# Engineering an antibody Fv against a PEP-utilising enzyme mobile domain-containing protein

The target was a PEP-utilising enzyme mobile domain-containing protein, whose residues appear without a prefix: MSDSSAVADLAGTPGSLGRASGPARVVHGPDDFARVLPGDVLVCRFTEPAWTALFGVVAAVVTETGGVLSHAAIVAREYGIPAVLAVSGAMTTLRDGETVTVDGGAGRVAA

The starting Fv had heavy (H:) and light (L:) chains, each numbered sequentially: VH: EVQLVQSGAEVKKPGASVKVSCKASGYTFTSSDMHWVRQAPGQGLEWIGYIEVSYGDPTYARKFQGRVTMTADTSTSTVYMELSSLRSEDTAVYYCARYEMENFELKVYWGQGTLVTVSS VL: DVQVTQSPSSLSASVGDRVTITCRSSQSLDHSIGFKLISWYLHKPGKAPQLLIYEGSNRASGVPDRFSGSGSGTDFTLTISSLQPEDFATYYCQQTLDDILTFGQGTKVEIK

The predicted pose of the binder on its target:
Amino acid sequence: MSDSSAVADLAGTPGSLGRASGPARVVHGPDDFARVLPGDVLVCRFTEPAWTALFGVVAAVVTETGGVLSHAAIVAREYGIPAVLAVSGAMTTLRDGETVTVDGGAGRVAA
Amino acid sequence: EVQLVQSGAEVKKPGASVKVSCKASGYTFTSSDMHWVRQAPGQGLEWIGYIEVSYGDPTYARKFQGRVTMTADTSTSTVYMELSSLRSEDTAVYYCARYEMENFELKVYWGQGTLVTVSS
Amino acid sequence: DVQVTQSPSSLSASVGDRVTITCRSSQSLDHSIGFKLISWYLHKPGKAPQLLIYEGSNRASGVPDRFSGSGSGTDFTLTISSLQPEDFATYYCQQTLDDILTFGQGTKVEIK
Repeated sequence: MSDSSAVADLAGTPGSLGRASGPARVVHGPDDFARVLPGDVLVCRFTEPAWTALFGVVAAVVTETGGVLSHAAIVAREYGIPAVLAVSGAMTTLRDGETVTVDGGAGRVAA
Repeated sequence: EVQLVQSGAEVKKPGASVKVSCKASGYTFTSSDMHWVRQAPGQGLEWIGYIEVSYGDPTYARKFQGRVTMTADTSTSTVYMELSSLRSEDTAVYYCARYEMENFELKVYWGQGTLVTVSS
Repeated sequence: DVQVTQSPSSLSASVGDRVTITCRSSQSLDHSIGFKLISWYLHKPGKAPQLLIYEGSNRASGVPDRFSGSGSGTDFTLTISSLQPEDFATYYCQQTLDDILTFGQGTKVEIK
């Protein structure tokens, strides 16, 4: 009946400057890597060196943990893609496949 | 105008505990980690750990595991570092620190330091 | 935790000298896409530490061009191309692998 669409506006730590939009891809571990498509926004708890290849194809990165010295932040800066870190509840609040916008300079994620 | 203001100097006996506070202002408190570093007299810098303020999840250096507890209070924008079972070698200046990325350049904000003296 | 060892422990130098400080880690600090998991700090008595170099070779905000970081694998170097009066301080490397930060023991740079 009434449109109750909530626009999620999540806050985190600015990790890498820039702004990008794309489908959220919630990745729990390596078993999910094949689901990541070019232009997706990677949404995960944290990243490790084995995840580095994903940064070459995603438009942005959102993590639930970490700061400006974390693996995700460093690699995102090297690839020149936006990243927002320490976004509490990102993997459950952002729905897999929904379009999200990442503002790495402001530390914001909007869906 | 990021500021980190730490609590005042402490004098403690061996075996006691100390709780140092670091009050943050000038940024969104929950969007940043807080690190703790100390320096004992005549010694080098020593990283103690950090806390992820949004989750309240700390990570500690192995040397301090079991003796240190870090907590955050979002209502006062304050992080605490508590060190227990104090020994004379814990005498040091304790610093809180926050890292920030500004225009593709990393910047670190430090508290003013808190001297903790452990003596019998 | 990864260990890092600096050399020398101290050195004496004059304004205008080129100074090099080395840091050796117990594991490789290289990342596959080229950056290094090492930082360098400057620390003066009574002052907070100052970040100089991060990710192996990037200068932190406001750090002058005379400071540079280099190296790969387990061997890294901080270079001060022309020492200035404000550069007499103790310098620390710090490894950042796996979100565990470990400082080297420090190198004191003293006026000759």

All structures and effects on binding were computed from models of the complex, not measured.

## The light-chain loops and the heavy-chain aromatics

The predicted effect of L:I33V in CDR-L1 was weaker binding. The isoleucine had rested against V75, E78 and Y79 on a helical face of the target, whereas the valine variant could not be placed reliably. Valine keeps the branched shape but is one carbon shorter, which suggested that reach mattered here. The starting design remained the running best.

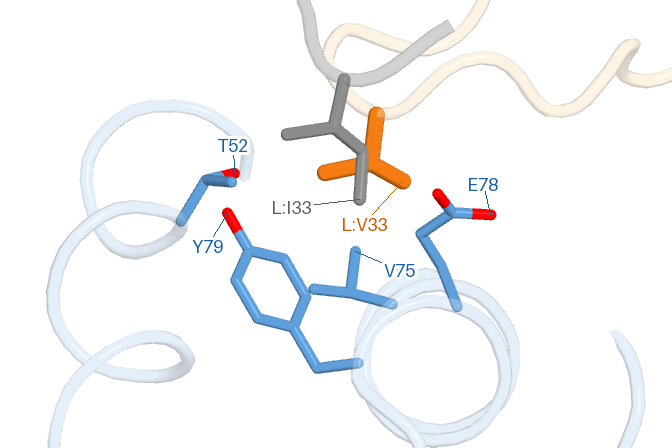
L:I33V beside T52, V75, E78 and Y79, with the old side chain in gray, the new one in orange and target residues in blue. Each close-up shows one of several predicted models, with close polar atoms joined by dashes; the text goes by what most predictions agree on, which may be fewer bonds.

Together, H:Y55G in CDR-H2 and H:F104R in CDR-H3 were expected to leave affinity intact. The tyrosine had hydrogen-bonded to E64 and lain against E64, T65 and S88; glycine offered only a backbone hydrogen bond to S88. At H:104, the phenylalanine's contact with L17 gave way to an arginine that leaned on R77 and hydrogen-bonded to its backbone. Other contacts shifted too, and gains may have offset losses. Neither mutation was kept.

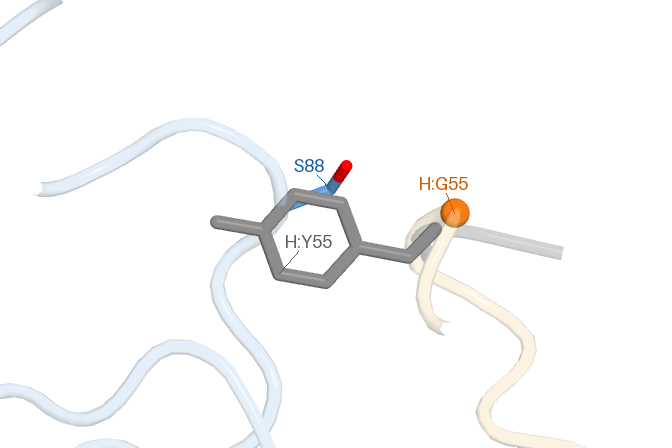
H:Y55G near S88, with the old binder laid onto the new pose.

The prediction for H:E100V with H:M101L, both in CDR-H3, amounted to a neutral change. Valine, like the glutamate before it, only grazed V68. Leucine kept the methionine's contact with R77 and also reached G15, S16 and L17, but this wider footprint brought no evident benefit to the pair. The running best was unchanged.

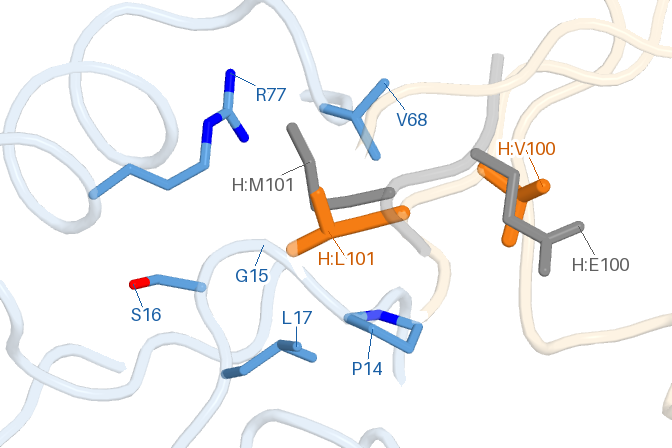
H:M101L and H:E100V with P14, G15, S16, L17, V68 and R77.

The L:D98W variant was predicted to bind the target about as well as the running best. This CDR-L3 aspartate had no stable partner, while tryptophan lay against P49, S70, H71 and I74. A hydrogen bond to the G67 backbone also passed from H:D33 to L:D99. The contacts did not explain why the added packing gained nothing, and the mutation was set aside.

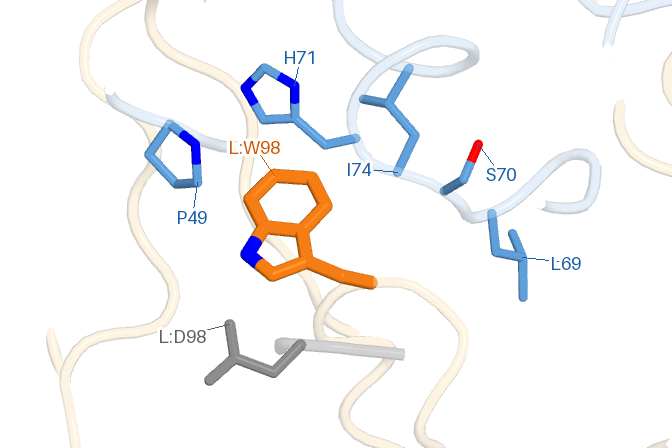
L:D98W with P49, L69, S70, H71 and I74.

Engineered into the running best, L:F35I and L:D99N loosened predicted binding. The CDR-L1 phenylalanine had covered I74, V75 and E78, whereas the CDR-L3 aspartate only brushed S70 and H71. No dependable model of the new complex emerged. Losing a flat ring against the helix seemed the likelier cause, although the mutations were not tested separately. Both were discarded.

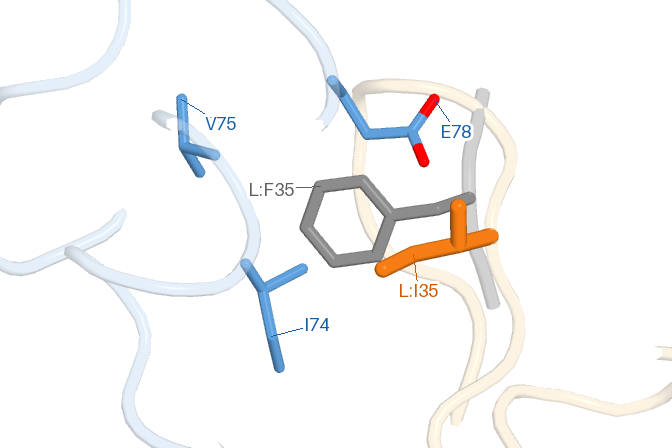
L:F35I with I74, V75 and E78.

## CDR-H3 and the surface from V68 to E78

Under H:F104S, the computed affinity moved upward. The CDR-H3 phenylalanine had packed against the target loop residue L17, which serine scarcely reached, and H:D33 lost its hydrogen bond to the G67 backbone. These losses did not account for the gain. Possibly a small polar residue let the loop settle more comfortably than a bulky one. This variant became the running best.

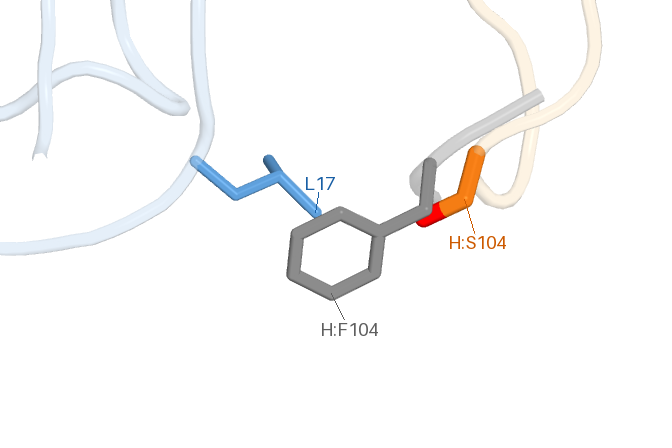
H:F104S beside L17.

The expected effect of H:D33N in CDR-H1 with H:L106Y in CDR-H3 was much weaker binding. The aspartate had made only glancing contact with G67 and V68, while the leucine sat against L69. The variant had no convincing bound arrangement. A larger, hydroxyl-bearing ring may have crowded the nonpolar contact between the leucines, but removal of the aspartate's charge could also have contributed. Neither mutation was carried forward.

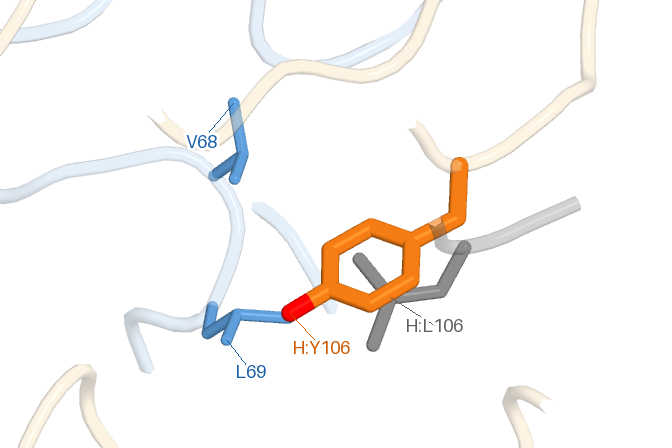
H:L106Y with V68 and L69.

The combination of H:M101L in CDR-H3 and L:L37W in CDR-L1 was expected to raise affinity greatly. At H:101, leucine retained the methionine's contacts with V68 and R77 and added G15. At L:37, where leucine had hardly reached I74, tryptophan lay against both H71 and I74, although nearby L:F35 lost contact with E78. The broad indole ring plausibly filled space beside the helix. Since H:M101L had earlier been part of a neutral pair, the tryptophan seemed the likelier contributor, but this variant could not separate them. Both joined H:F104S in the running best.

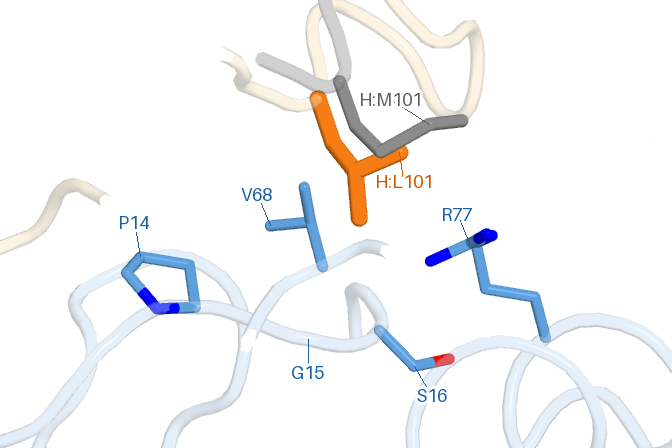
H:M101L with P14, G15, S16, V68 and R77.

For H:E100W in CDR-H3 with L:T96L in CDR-L3, the modelled result was a neutral change. Tryptophan exchanged the glutamate's faint contact with V68 for packing against P14, in a target strand. Leucine reached L69, where threonine had made no lasting contact. As with L:D98W, extra hydrophobic contact was not enough, and the pair was dropped.

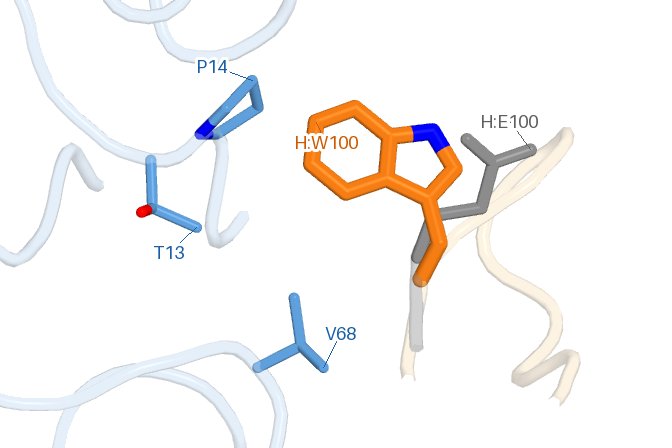
H:E100W with T13, P14 and V68.

The variant carrying H:S104F and L:F35N was predicted to bind far worse. It restored the original phenylalanine near L17 and replaced the CDR-L1 ring lying on I74 and V75 with a small polar amide. Its position on the target was left uncertain. The reversion undid an earlier gain, and asparagine was probably a poor match for those nonpolar side chains, so both may have done harm. The running best stood.

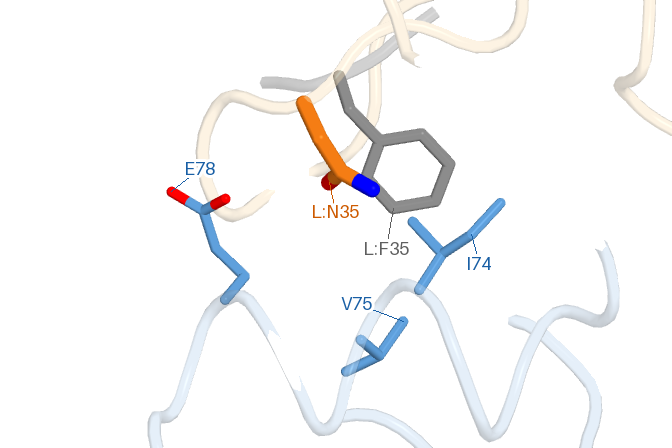
L:F35N with I74, V75 and E78.

Introduced into the running best, L:E55K and L:L101I sharply loosened modelled binding. The CDR-L2 glutamate had rested on I74 and formed a salt bridge with R77, despite lying near the like-charged E78. The CDR-L3 leucine had only skimmed L69. No trustworthy pose was obtained for the variant. Lysine might have suited E78, but it would replace attraction to R77 with repulsion, which probably mattered more. An effect of the isoleucine could not be excluded, and both mutations were rejected.

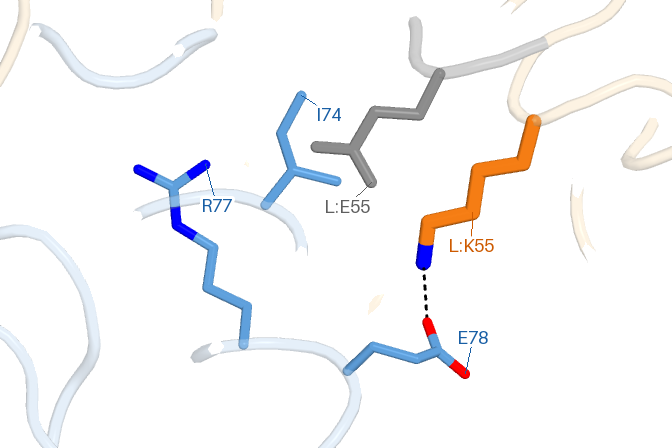
L:E55K with I74, R77 and E78.

## Around the target loop from E64 to S70

Under L:D99G, the predicted affinity did not move appreciably. Neither aspartate nor glycine held a steady contact with the target from this CDR-L3 position, so the side chain appeared dispensable. That also pointed toward L:F35I, more than L:D99N, as the source of their earlier joint setback. The glycine was not adopted.

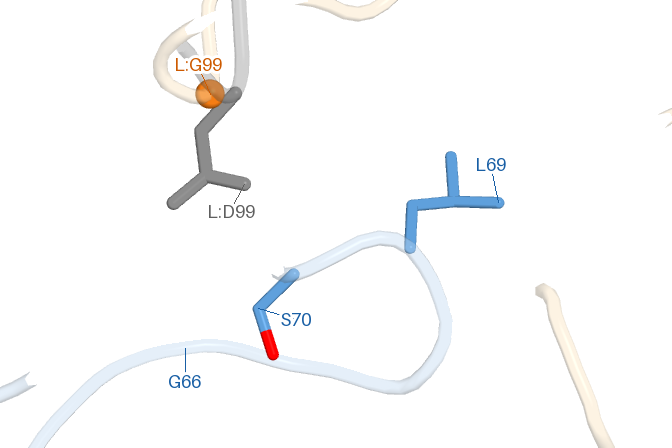
L:D99G with G66, L69 and S70.

The predicted effect of H:E52H with H:V53P, both in CDR-H2, was stronger binding. The glutamate had lain against T65 and hydrogen-bonded to the G66 backbone. Histidine instead hydrogen-bonded to T13 and packed against A86, while H:Y55 took over the bond to G66 and also met A86. Neither valine nor proline engaged the target steadily, although proline's restricted backbone may have helped to shape the loop. The credit belonged to the pair, and both entered the running best.

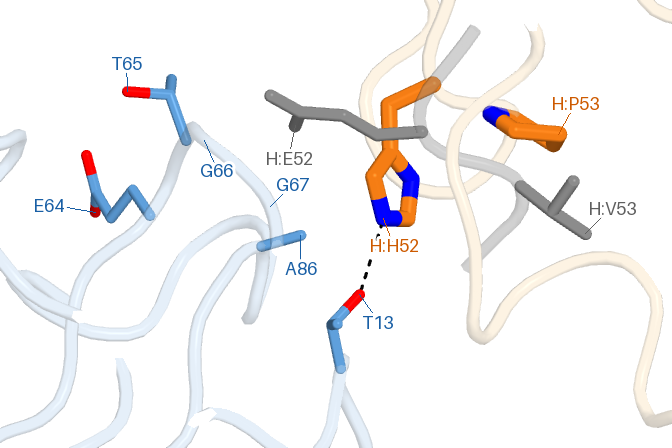
H:E52H and H:V53P with T13, E64, T65, G66, G67 and A86.

The reversion H:L101M in CDR-H3 was expected to leave affinity essentially intact. Methionine kept the contacts with V68 and R77 but lost G15, and H:L106 slipped away from V68. Either side chain therefore seemed adequate, which supported the inference that L:L37W had supplied most of the earlier large gain. The running best kept its leucine.

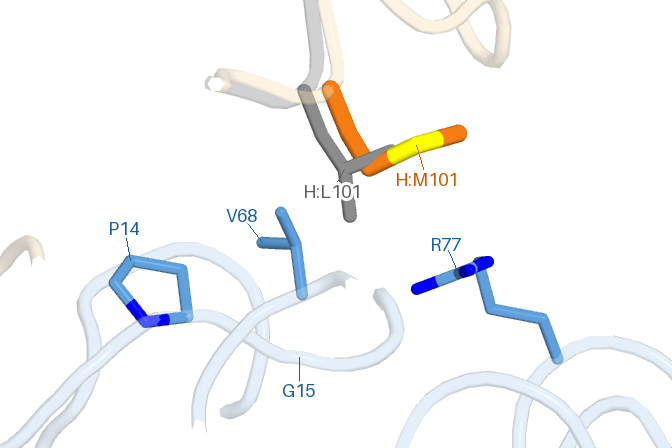
H:L101M with P14, G15, V68 and R77.

## The interface as a whole

The best design overall carried H:E52H, H:V53P, H:M101L, H:F104S and L:L37W. It was predicted to bind far better than the starting Fv, and its interface was modelled with confidence.

Its sequence was: VH: EVQLVQSGAEVKKPGASVKVSCKASGYTFTSSDMHWVRQAPGQGLEWIGYIHPSYGDPTYARKFQGRVTMTADTSTSTVYMELSSLRSEDTAVYYCARYELENSELKVYWGQGTLVTVSS VL: DVQVTQSPSSLSASVGDRVTITCRSSQSLDHSIGFKWISWYLHKPGKAPQLLIYEGSNRASGVPDRFSGSGSGTDFTLTISSLQPEDFATYYCQQTLDDILTFGQGTKVEIK

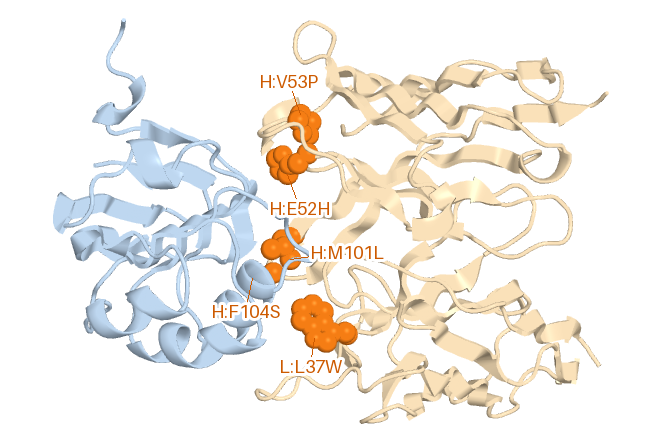
The whole final complex, with the target in pale blue, the binder in pale orange and the side chains that differ from the start as orange spheres.

On the target's helical face from H71 to Y79, the predictions favored substantial hydrophobic side chains from CDR-L1: isoleucine at L:33, phenylalanine at L:35 and tryptophan at L:37. Polar contacts accompanied this packing. Glutamate at L:55 paired with R77, and L:H31, which was never varied, hydrogen-bonded to T52 and H71.

In the heavy chain, the models favored histidine at H:52 together with proline at H:53, an arrangement in which CDR-H2 engaged T13, T65, G66 and A86. The nonpolar V68 and L69 were met by leucine at H:106, with H:Y99 also resting on L69. Leucine and methionine served about equally at H:101, and serine was preferred to phenylalanine at H:104.

The predictions argued against shortening L:I33. They also disfavored removing the ring at L:35, reversing the charge at L:55 and placing tyrosine at H:106, although each of these was tested only alongside another mutation. Added bulk at L:98, or at H:100 and L:96 together, made new contacts without improving predicted binding, so the placement of hydrophobic surface appeared to matter more than its amount.